# Editing an antibody against a bacterial heme-binding protein

The target is a bacterial heme-binding protein: MNFKKAVQYLEAAKSIGEEQGVQVSVAVLDAAGHLVLVARGKEEAWHGPYMAIGKARLAAAFRKPTSELMEQWKDRPMFGQSLTEIIPGGVTLNKGGFPIFEDGVCIGALGIGGGSPDIDHDIALKTVNSLVKSP

The starting antibody Fv, with heavy (HC) and light (LC) chains each numbered sequentially: VH: QVQLVESGGGVVQPGRSLRLSCAASGFTFSKINMHWVRQTPDRGLEWVAIIYSIGNAKFYADSVKGRFTISRDNYKNTLYLQMNSLRAEDTAVYFCARKNKKPGQAIGFAYWGQGTLVTVSS VL: DIQMTQSPSTLSASVGDRVTITCRASQSIEELFAWYQQKPGKAPKLLIYKASNLQTGVPSRFSGSGSGTEFTLTISGLQPDDFVTYYCLQGLIDETFGQGTKVEIK

Co-folded model of the target and the binder:
């Protein structure tokens, strides 16, 4: 994941978010979970970038959408909460985080904030599918 | 102002192909996501496809996935729908449509063409 | 898939009447909802966006309300041009239209 590619994900996420009436906060991480790019959605939503980073970090750590991790851990809330202490920088256990794959290899992760959980999930899914198709 | 004009409709046999065009004017076409929506008297309105202004993002209704291809030519300000393996149930008036650019007004198609009729019959 | 159930399918009324059309979603769609009017042989016309906001150029006799799963279009003081068909649209995940409500003169 390089800066040029991260900008493509940002632009796609913004365009897709507009179709849902949402000004999205967007985070793009590399495969090691390091931040490449973050953008705030609504100006007054200062927490948006941090929430987006936390979703992307969780997706990068487990190579799975955060929606799938939520379902996997629904009966273990203490485990889910402990991850904020274990994963450096913290994570957000909420919908809107997706790993990014190219040719079956994880190259990074995307995090979307600014909408409801289902809206953030839909935007993230469509954004990932718009640039890099997952198997 | 904003104008969308569809063309390319007609009568075709099942299994054949048809290409629809939508000529756009009165706005910066290259910056706007574009949609196809179709309508029949008995099934009403059905969303068909979207092509986003950036990237290669295209999404289709399940009823047309694998048979229809949406595309755009930003130099000609033209949206296309390539319809392959046509079926009788694809008989409809086809509209191109777009939403408002402003985020708070983006829910709902604010601009439509007048439609072009596609009839698929033996 | 989100199902949109529009009622009634047909509505009989007189000029000047107040009428209400309802759409119900199979799951919460928040305010990602719109109302359309369609005259015969014409493209649909957007009336209400984001559940309650009047589109530019639409008369104030049209109003929308609702959020979540139940949405209403109210027409106060029906005019002759209002005896046409109305559709709802959800835009949460994919675009899904209701089946329509035809408003007929009594």
């Amino acid at each position: 994941m390089n800066f040029k590619k991260a900008v493509q994900y940002l632009e796609a996420a913004k365009s897709i978010g507009e179709e849902q009436g949402v000004q999205v906060s967007v985070a793009v991480l590399d495969a090691a979970g390091h931040l490449v790019l973050v953008a705030r959605g609504k100006e007054e939503a200062w927490h948006g970038p941090y929430m987006a980073i936390g979703k992307a970090r969780l997706a990068a750590a487990f190579r799975k959408p955060t929606s799938e991790l939520m379902e996997q851990w629904k009966d273990r809330p203490m485990f889910g909460q402990s991850l904020t202490e274990i994963i450096p920088g913290g994570v957000t256990l909420n919908k809107g985080g997706f790993p990014i794959f190219e040719d079956g290899v994880c190259i990074g992760a995307l995090g979307i904030g600014g909408g409801s959980p289902d809206i953030d999930h839909d935007i993230a899914l469509k954004t990932v599918n718009s640039l890099v198709k997952s198997p | 102002q904003v104008q969308l004009v569809e063309s390319g409709g007609g009568v075709v046999q099942p299994g054949r192909s048809l290409r629809l065009s939508c000529a756009a004017s009165g706005f910066t076409f290259s910056k706007i996501n574009m949609h196809w929506v179709r309508q029949t008297p008995d099934r009403g309105l059905e969303w068909v496809a979207i092509i986003y202004s950036i990237g290669n993002a295209k999404f289709y209704a399940d009823s047309v996935k694998g048979r229809f291809t949406i595309s755009r030519d930003n130099y000609k300000n033209t949206l296309y729908l390539q319809m392959n393996s046509l079926r009788a149930e694809d008989t409809a008036v086809y509209f191109c449509a777009r939403k408002n650019k402003k985020p708070g007004q983006a829910i709902g198609f604010a601009y439509w063409g007048q439609g072009t009729l596609v009839t698929v019959s033996s | 898939d989100i199902q949109m159930t529009q009622s009634p399918s047909t509505l009989s009324a007189s000029v000047g009447d107040r009428v209400t059309i309802t759409c119900r979603a199979s799951q919460s769609i928040e305010e990602l909802f719109a109302w359309y009017q369609q005259k015969p042989g014409k493209a649909p016309k957007l009336l209400i966006y984001k559940a309650s906001n009047l589109q530019t150029g639409v008369p104030s006799r049209f109003s929308g309300s609702g959020s979540g799963t139940e949405f209403t279009l109210t027409i106060s003081g029906l005019q002759p041009d209002d005896f046409v068909t109305y559709y709802c649209l959800q835009g949460l995940i994919d675009e899904t239209f209701g089946q329509g409500t035809k408003v007929e003169i009594k």

All structures here, and all calls on whether an edit helps or hurts binding, are computed rather than measured.

## Heavy-chain contacts with the target's E19 helix

The first mutant carries HC K99R, in CDR-H3. The lysine lies against target E19, forming a salt bridge with it and a hydrogen bond to its backbone. The predicted binding verdict: much worsened. The mutant cannot be placed reliably on the target. Arginine keeps the charge, so the lysine's shape may matter too.

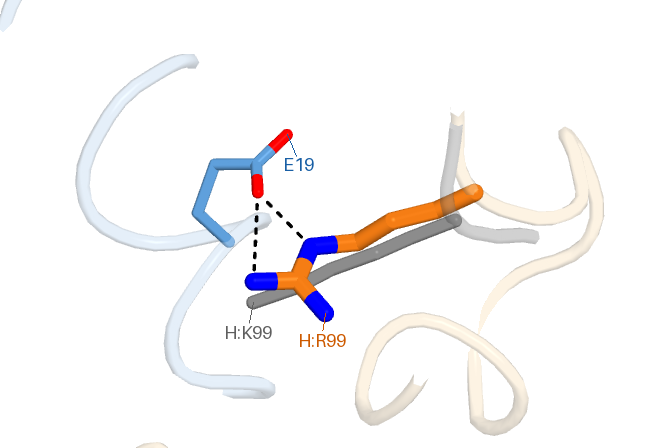
HC K99R beside target E19, with the old side chain in gray, the new one in orange and target residues in blue. Only one of the repeated predictions is pictured each time, with dashes for its possible hydrogen bonds; the description keeps to bonds found in a majority of the models.

HC N33L replaces a CDR-H1 asparagine that hydrogen-bonds to target S15 and E19. On the target, this is a probable large impairment, and no dependable binding mode emerges. Leucine is similar in size, but its side chain makes no hydrogen bonds, which likely leaves those polar partners unsatisfied.

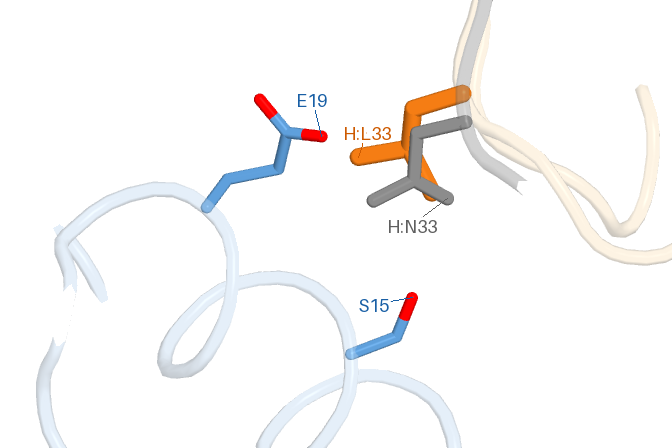
HC N33L with target S15 and E19.

In CDR-H2, HC Y52K removes a ring that rests on target S15, I16 and E19. We can flag this edit as probably far looser than the parent sequence. Its position on the target is uncertain. A flexible, charged chain may be a poor substitute for tyrosine against this helix.

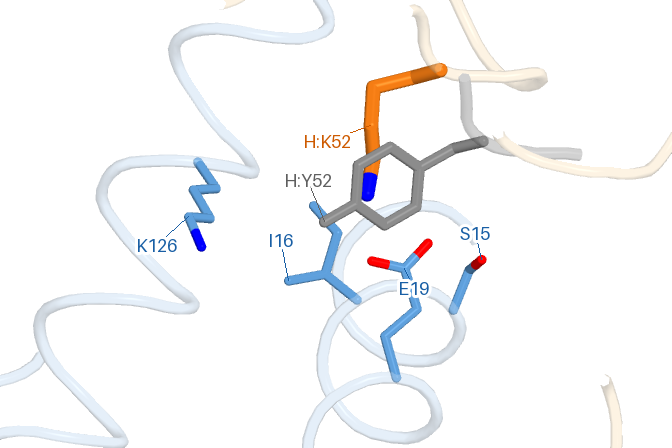
HC Y52K with target S15, I16, E19 and K126.

HC Y52F keeps the ring over those same residues and drops only the hydroxyl. It is predicted to be strongly unfavorable for binding, again without a trustworthy model of the complex. A ring alone seems insufficient, though the tyrosine's contacts do not reveal why its hydroxyl would matter.

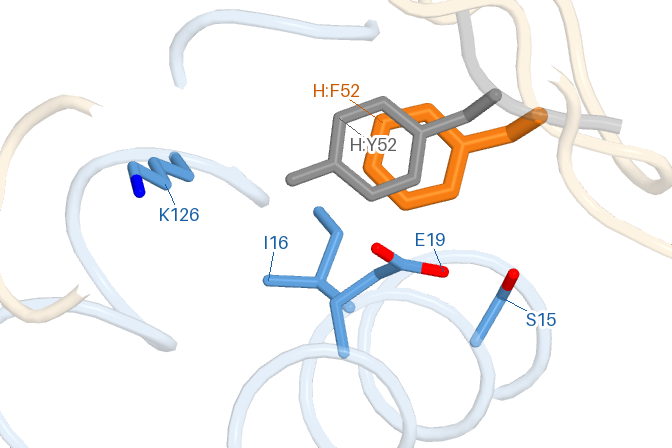
HC Y52F with target S15, I16, E19 and K126.

## CDR-L3, CDR-H3 and CDR-L1

LC I93D alters a CDR-L3 isoleucine that packs against target D122 while its backbone hydrogen-bonds to target K126. The computed verdict is worsened binding, and the mutant finds no clear placement. Aspartate gives up a nonpolar surface and would bring negative charge close to D122, a plausible source of repulsion.

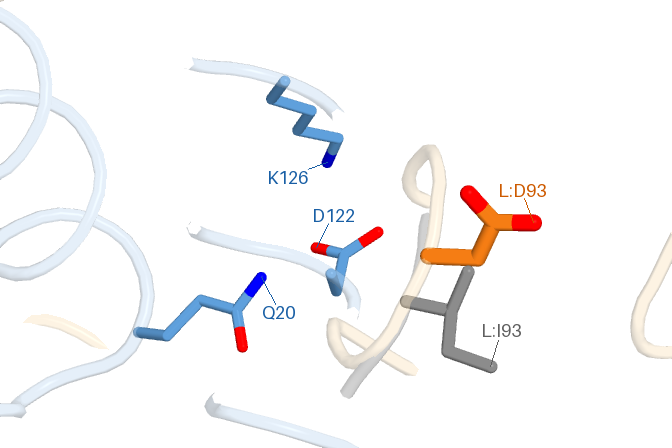
LC I93D with target Q20, D122 and K126.

HC K99N swaps the lysine that pairs with target E19 for a short, neutral amide. Against the target, it is a probable severe impairment. The arrangement of the complex is unresolved, but asparagine presumably lacks both the reach and the charge to stand in for lysine.

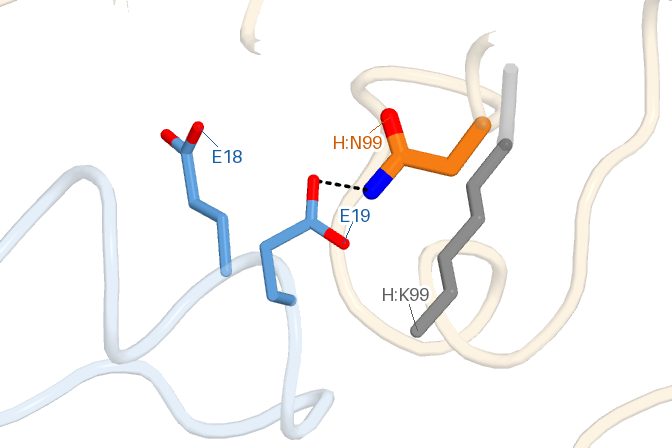
HC K99N with target E18 and E19.

LC G91I adds a side chain in CDR-L3, where glycine only grazes target Q20. This one is flagged as probably tighter than the parent sequence, and it is carried forward. The isoleucine just brushes target E19 and Q20, while HC I107 stops packing against Q20. These contacts do not explain the gain, though the added bulk might steady the loop.

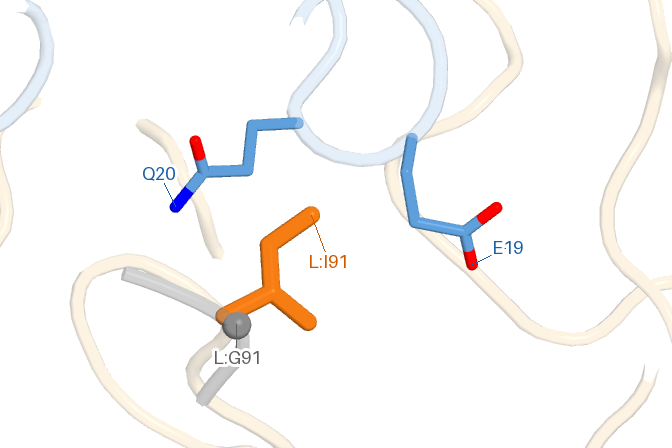
LC G91I with target E19 and Q20.

With LC I91 in place, LC E30L replaces a CDR-L1 glutamate that hydrogen-bonds to target S116. The edit is expected to be very unfavorable for binding, and the model cannot settle on a complex. Leucine cannot accept that bond, suggesting that this loop contact needs a polar partner.

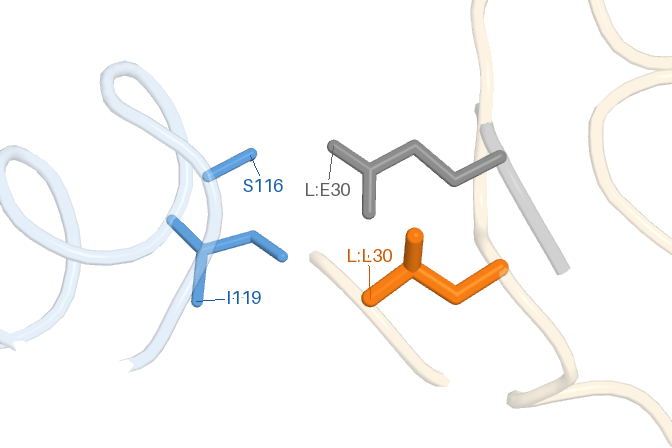
LC E30L with target S116 and I119.

## CDR-H2 and the target's G21 loop

HC I54V shortens a CDR-H2 isoleucine that, in the current parent sequence, lies on target E11 and A12. The modelled binding verdict: steady, so isoleucine stays. Valine keeps both contacts and also meets target S15. A smaller nonpolar group apparently covers this patch about as well.

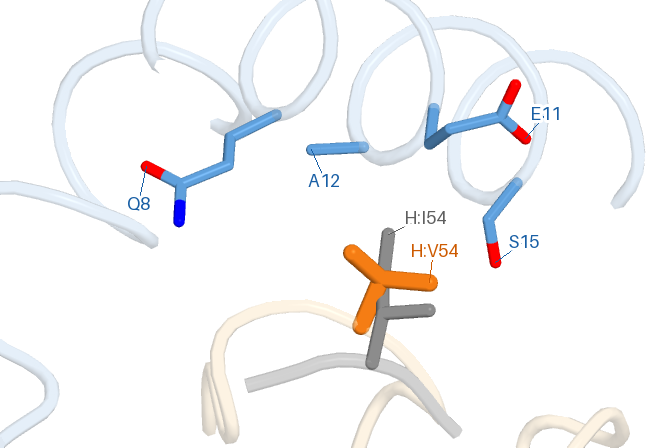
HC I54V with target Q8, E11, A12 and S15.

HC I54Q puts a polar amide in place of that same isoleucine over target E11 and A12. It is a probable impairment, with no reliable placement on the target. Taken with valine, this suggests that nonpolar character matters more here than exact size.

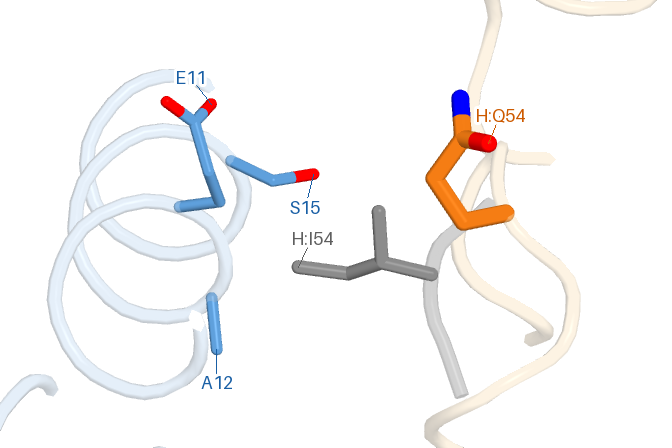
HC I54Q with target E11, A12 and S15.

In CDR-H3, HC A106L enlarges an alanine that lightly touches target E18, E19 and G21. The mutant is flagged as probably looser than the parent sequence. Leucine does pack against G21, but it may crowd the place where the target's helix turns into a loop.

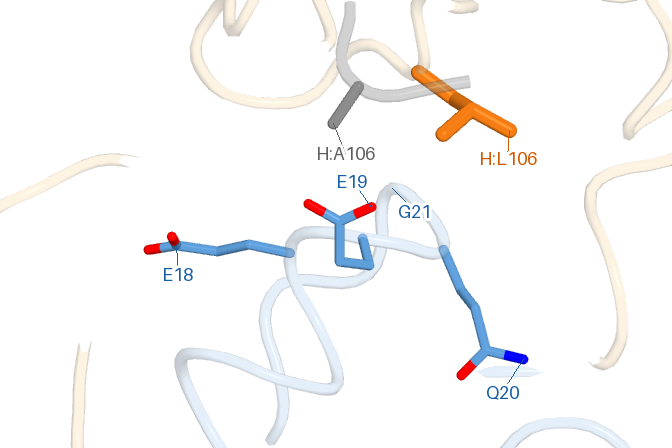
HC A106L with target E18, E19, Q20 and G21.

LC L32F introduces a ring in CDR-L1, where leucine packs against target I119. It is predicted to be favorable for binding and joins LC I91 in the parent sequence. The phenylalanine gives up I119 and only skims target Q20. Elsewhere, LC E95 no longer sits close to the like-charged target E19, so the benefit may come indirectly from reduced repulsion.

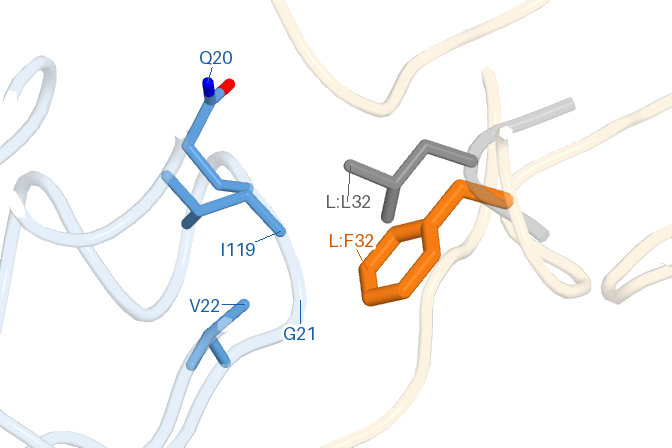
LC L32F with target Q20, G21, V22 and I119.

HC I54L moves the branch point of the CDR-H2 isoleucine, which now rests on target S15. The computed verdict is that binding holds steady, and the edit is not kept. Leucine leans on target E11 instead, consistent with a site that accepts several aliphatic shapes.

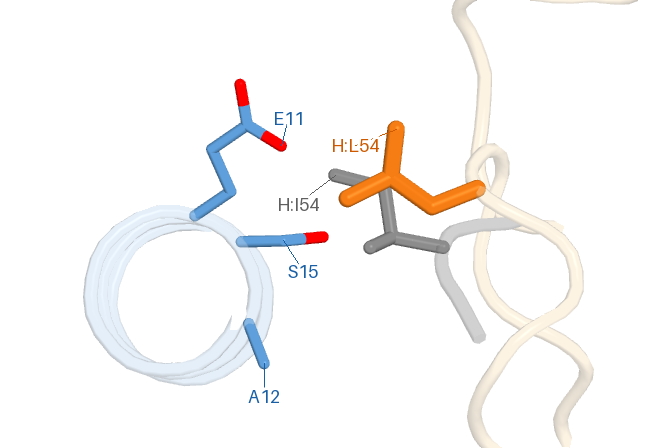
HC I54L with target E11, A12 and S15.

## Around target E19 and Q20

HC K99R returns, now alongside LC I91 and F32, with the lysine still making its salt bridge and backbone hydrogen bond to target E19. The edit is a probable impairment on this background. Arginine reproduces both interactions and the packing, so the contacts do not account for the loss. Its broader tip may simply fit less comfortably.

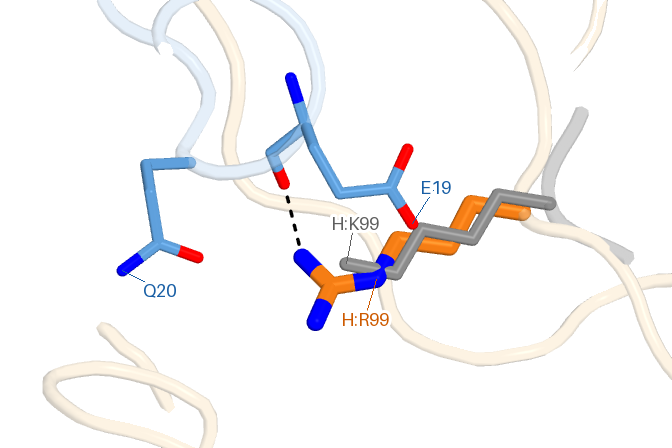
HC K99R with target E19 and Q20.

HC H35N replaces a CDR-H1 histidine that hydrogen-bonds to target E19. It is flagged as probably looser than the parent sequence. Asparagine makes only a glancing contact with E19 and loses the bond, likely because its shorter side chain falls out of reach.

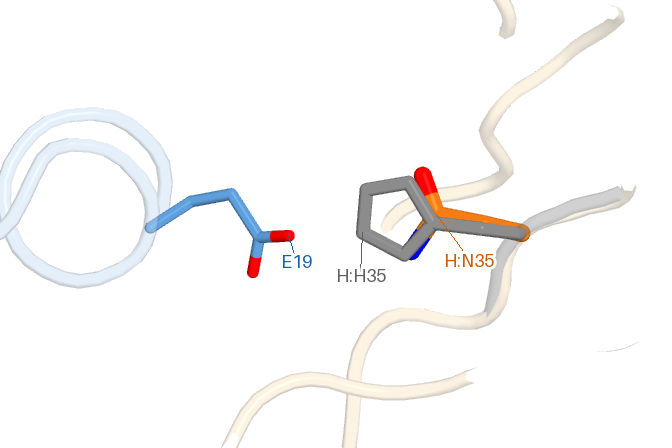
HC H35N with target E19.

LC D94G removes a CDR-L3 aspartate that forms a salt bridge with target K126 but also sits near the negatively charged target D122. The edit is predicted to be favorable for binding, and it is kept. The glycine backbone hydrogen-bonds to target Q20. HC K99 also gains a bond to Q20 while losing its salt bridge to target E19, and LC L92 loses its backbone bond to Q20. Less repulsion and a more flexible loop may together outweigh the lost interactions.

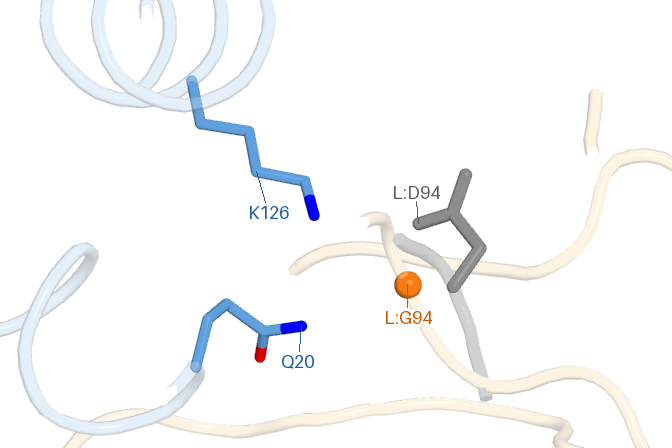
LC D94G with target Q20 and K126.

## The whole interface

The best design combines LC L32F, G91I and D94G with an unchanged heavy chain. It has a confidently modelled interface and is predicted to bind far better than the start: VH: QVQLVESGGGVVQPGRSLRLSCAASGFTFSKINMHWVRQTPDRGLEWVAIIYSIGNAKFYADSVKGRFTISRDNYKNTLYLQMNSLRAEDTAVYFCARKNKKPGQAIGFAYWGQGTLVTVSS VL: DIQMTQSPSTLSASVGDRVTITCRASQSIEEFFAWYQQKPGKAPKLLIYKASNLQTGVPSRFSGSGSGTEFTLTISGLQPDDFVTYYCLQILIGETFGQGTKVEIK

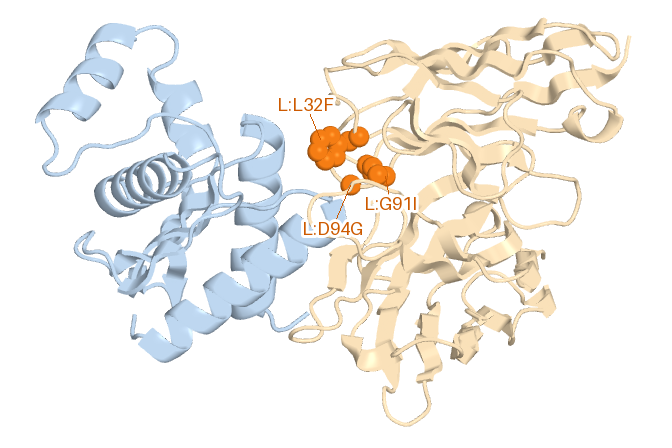
The final complex, with the target in pale blue, the binder in pale orange and side chains that differ from the start as orange spheres.

The predictions favor a binder that surrounds target E19 with well-fitted hydrogen-bond donors: asparagine at HC 33, histidine at HC 35 and lysine at HC 99. The lysine reaches both the E19 backbone and target Q20, which also bonds to the backbone of LC I91 and G94.

Around that polar center, the models favor tyrosine at HC 52 against target I16 and E19, an aliphatic residue at HC 54 near target S15, and a small one at HC 106. On the light chain they favor phenylalanine at 32, which ends up against target V22, isoleucine at 91 and 93, and glycine at 94. Glutamate is preferred to leucine at LC 30, although its bond to target S116 is absent from the final model.

The computed results argue against aspartate at LC 93 or 94 near target D122, leucine in place of a hydrogen-bonding side chain, and extra bulk beside target G21. They also discourage seemingly mild swaps around target E19, including HC K99R and Y52F.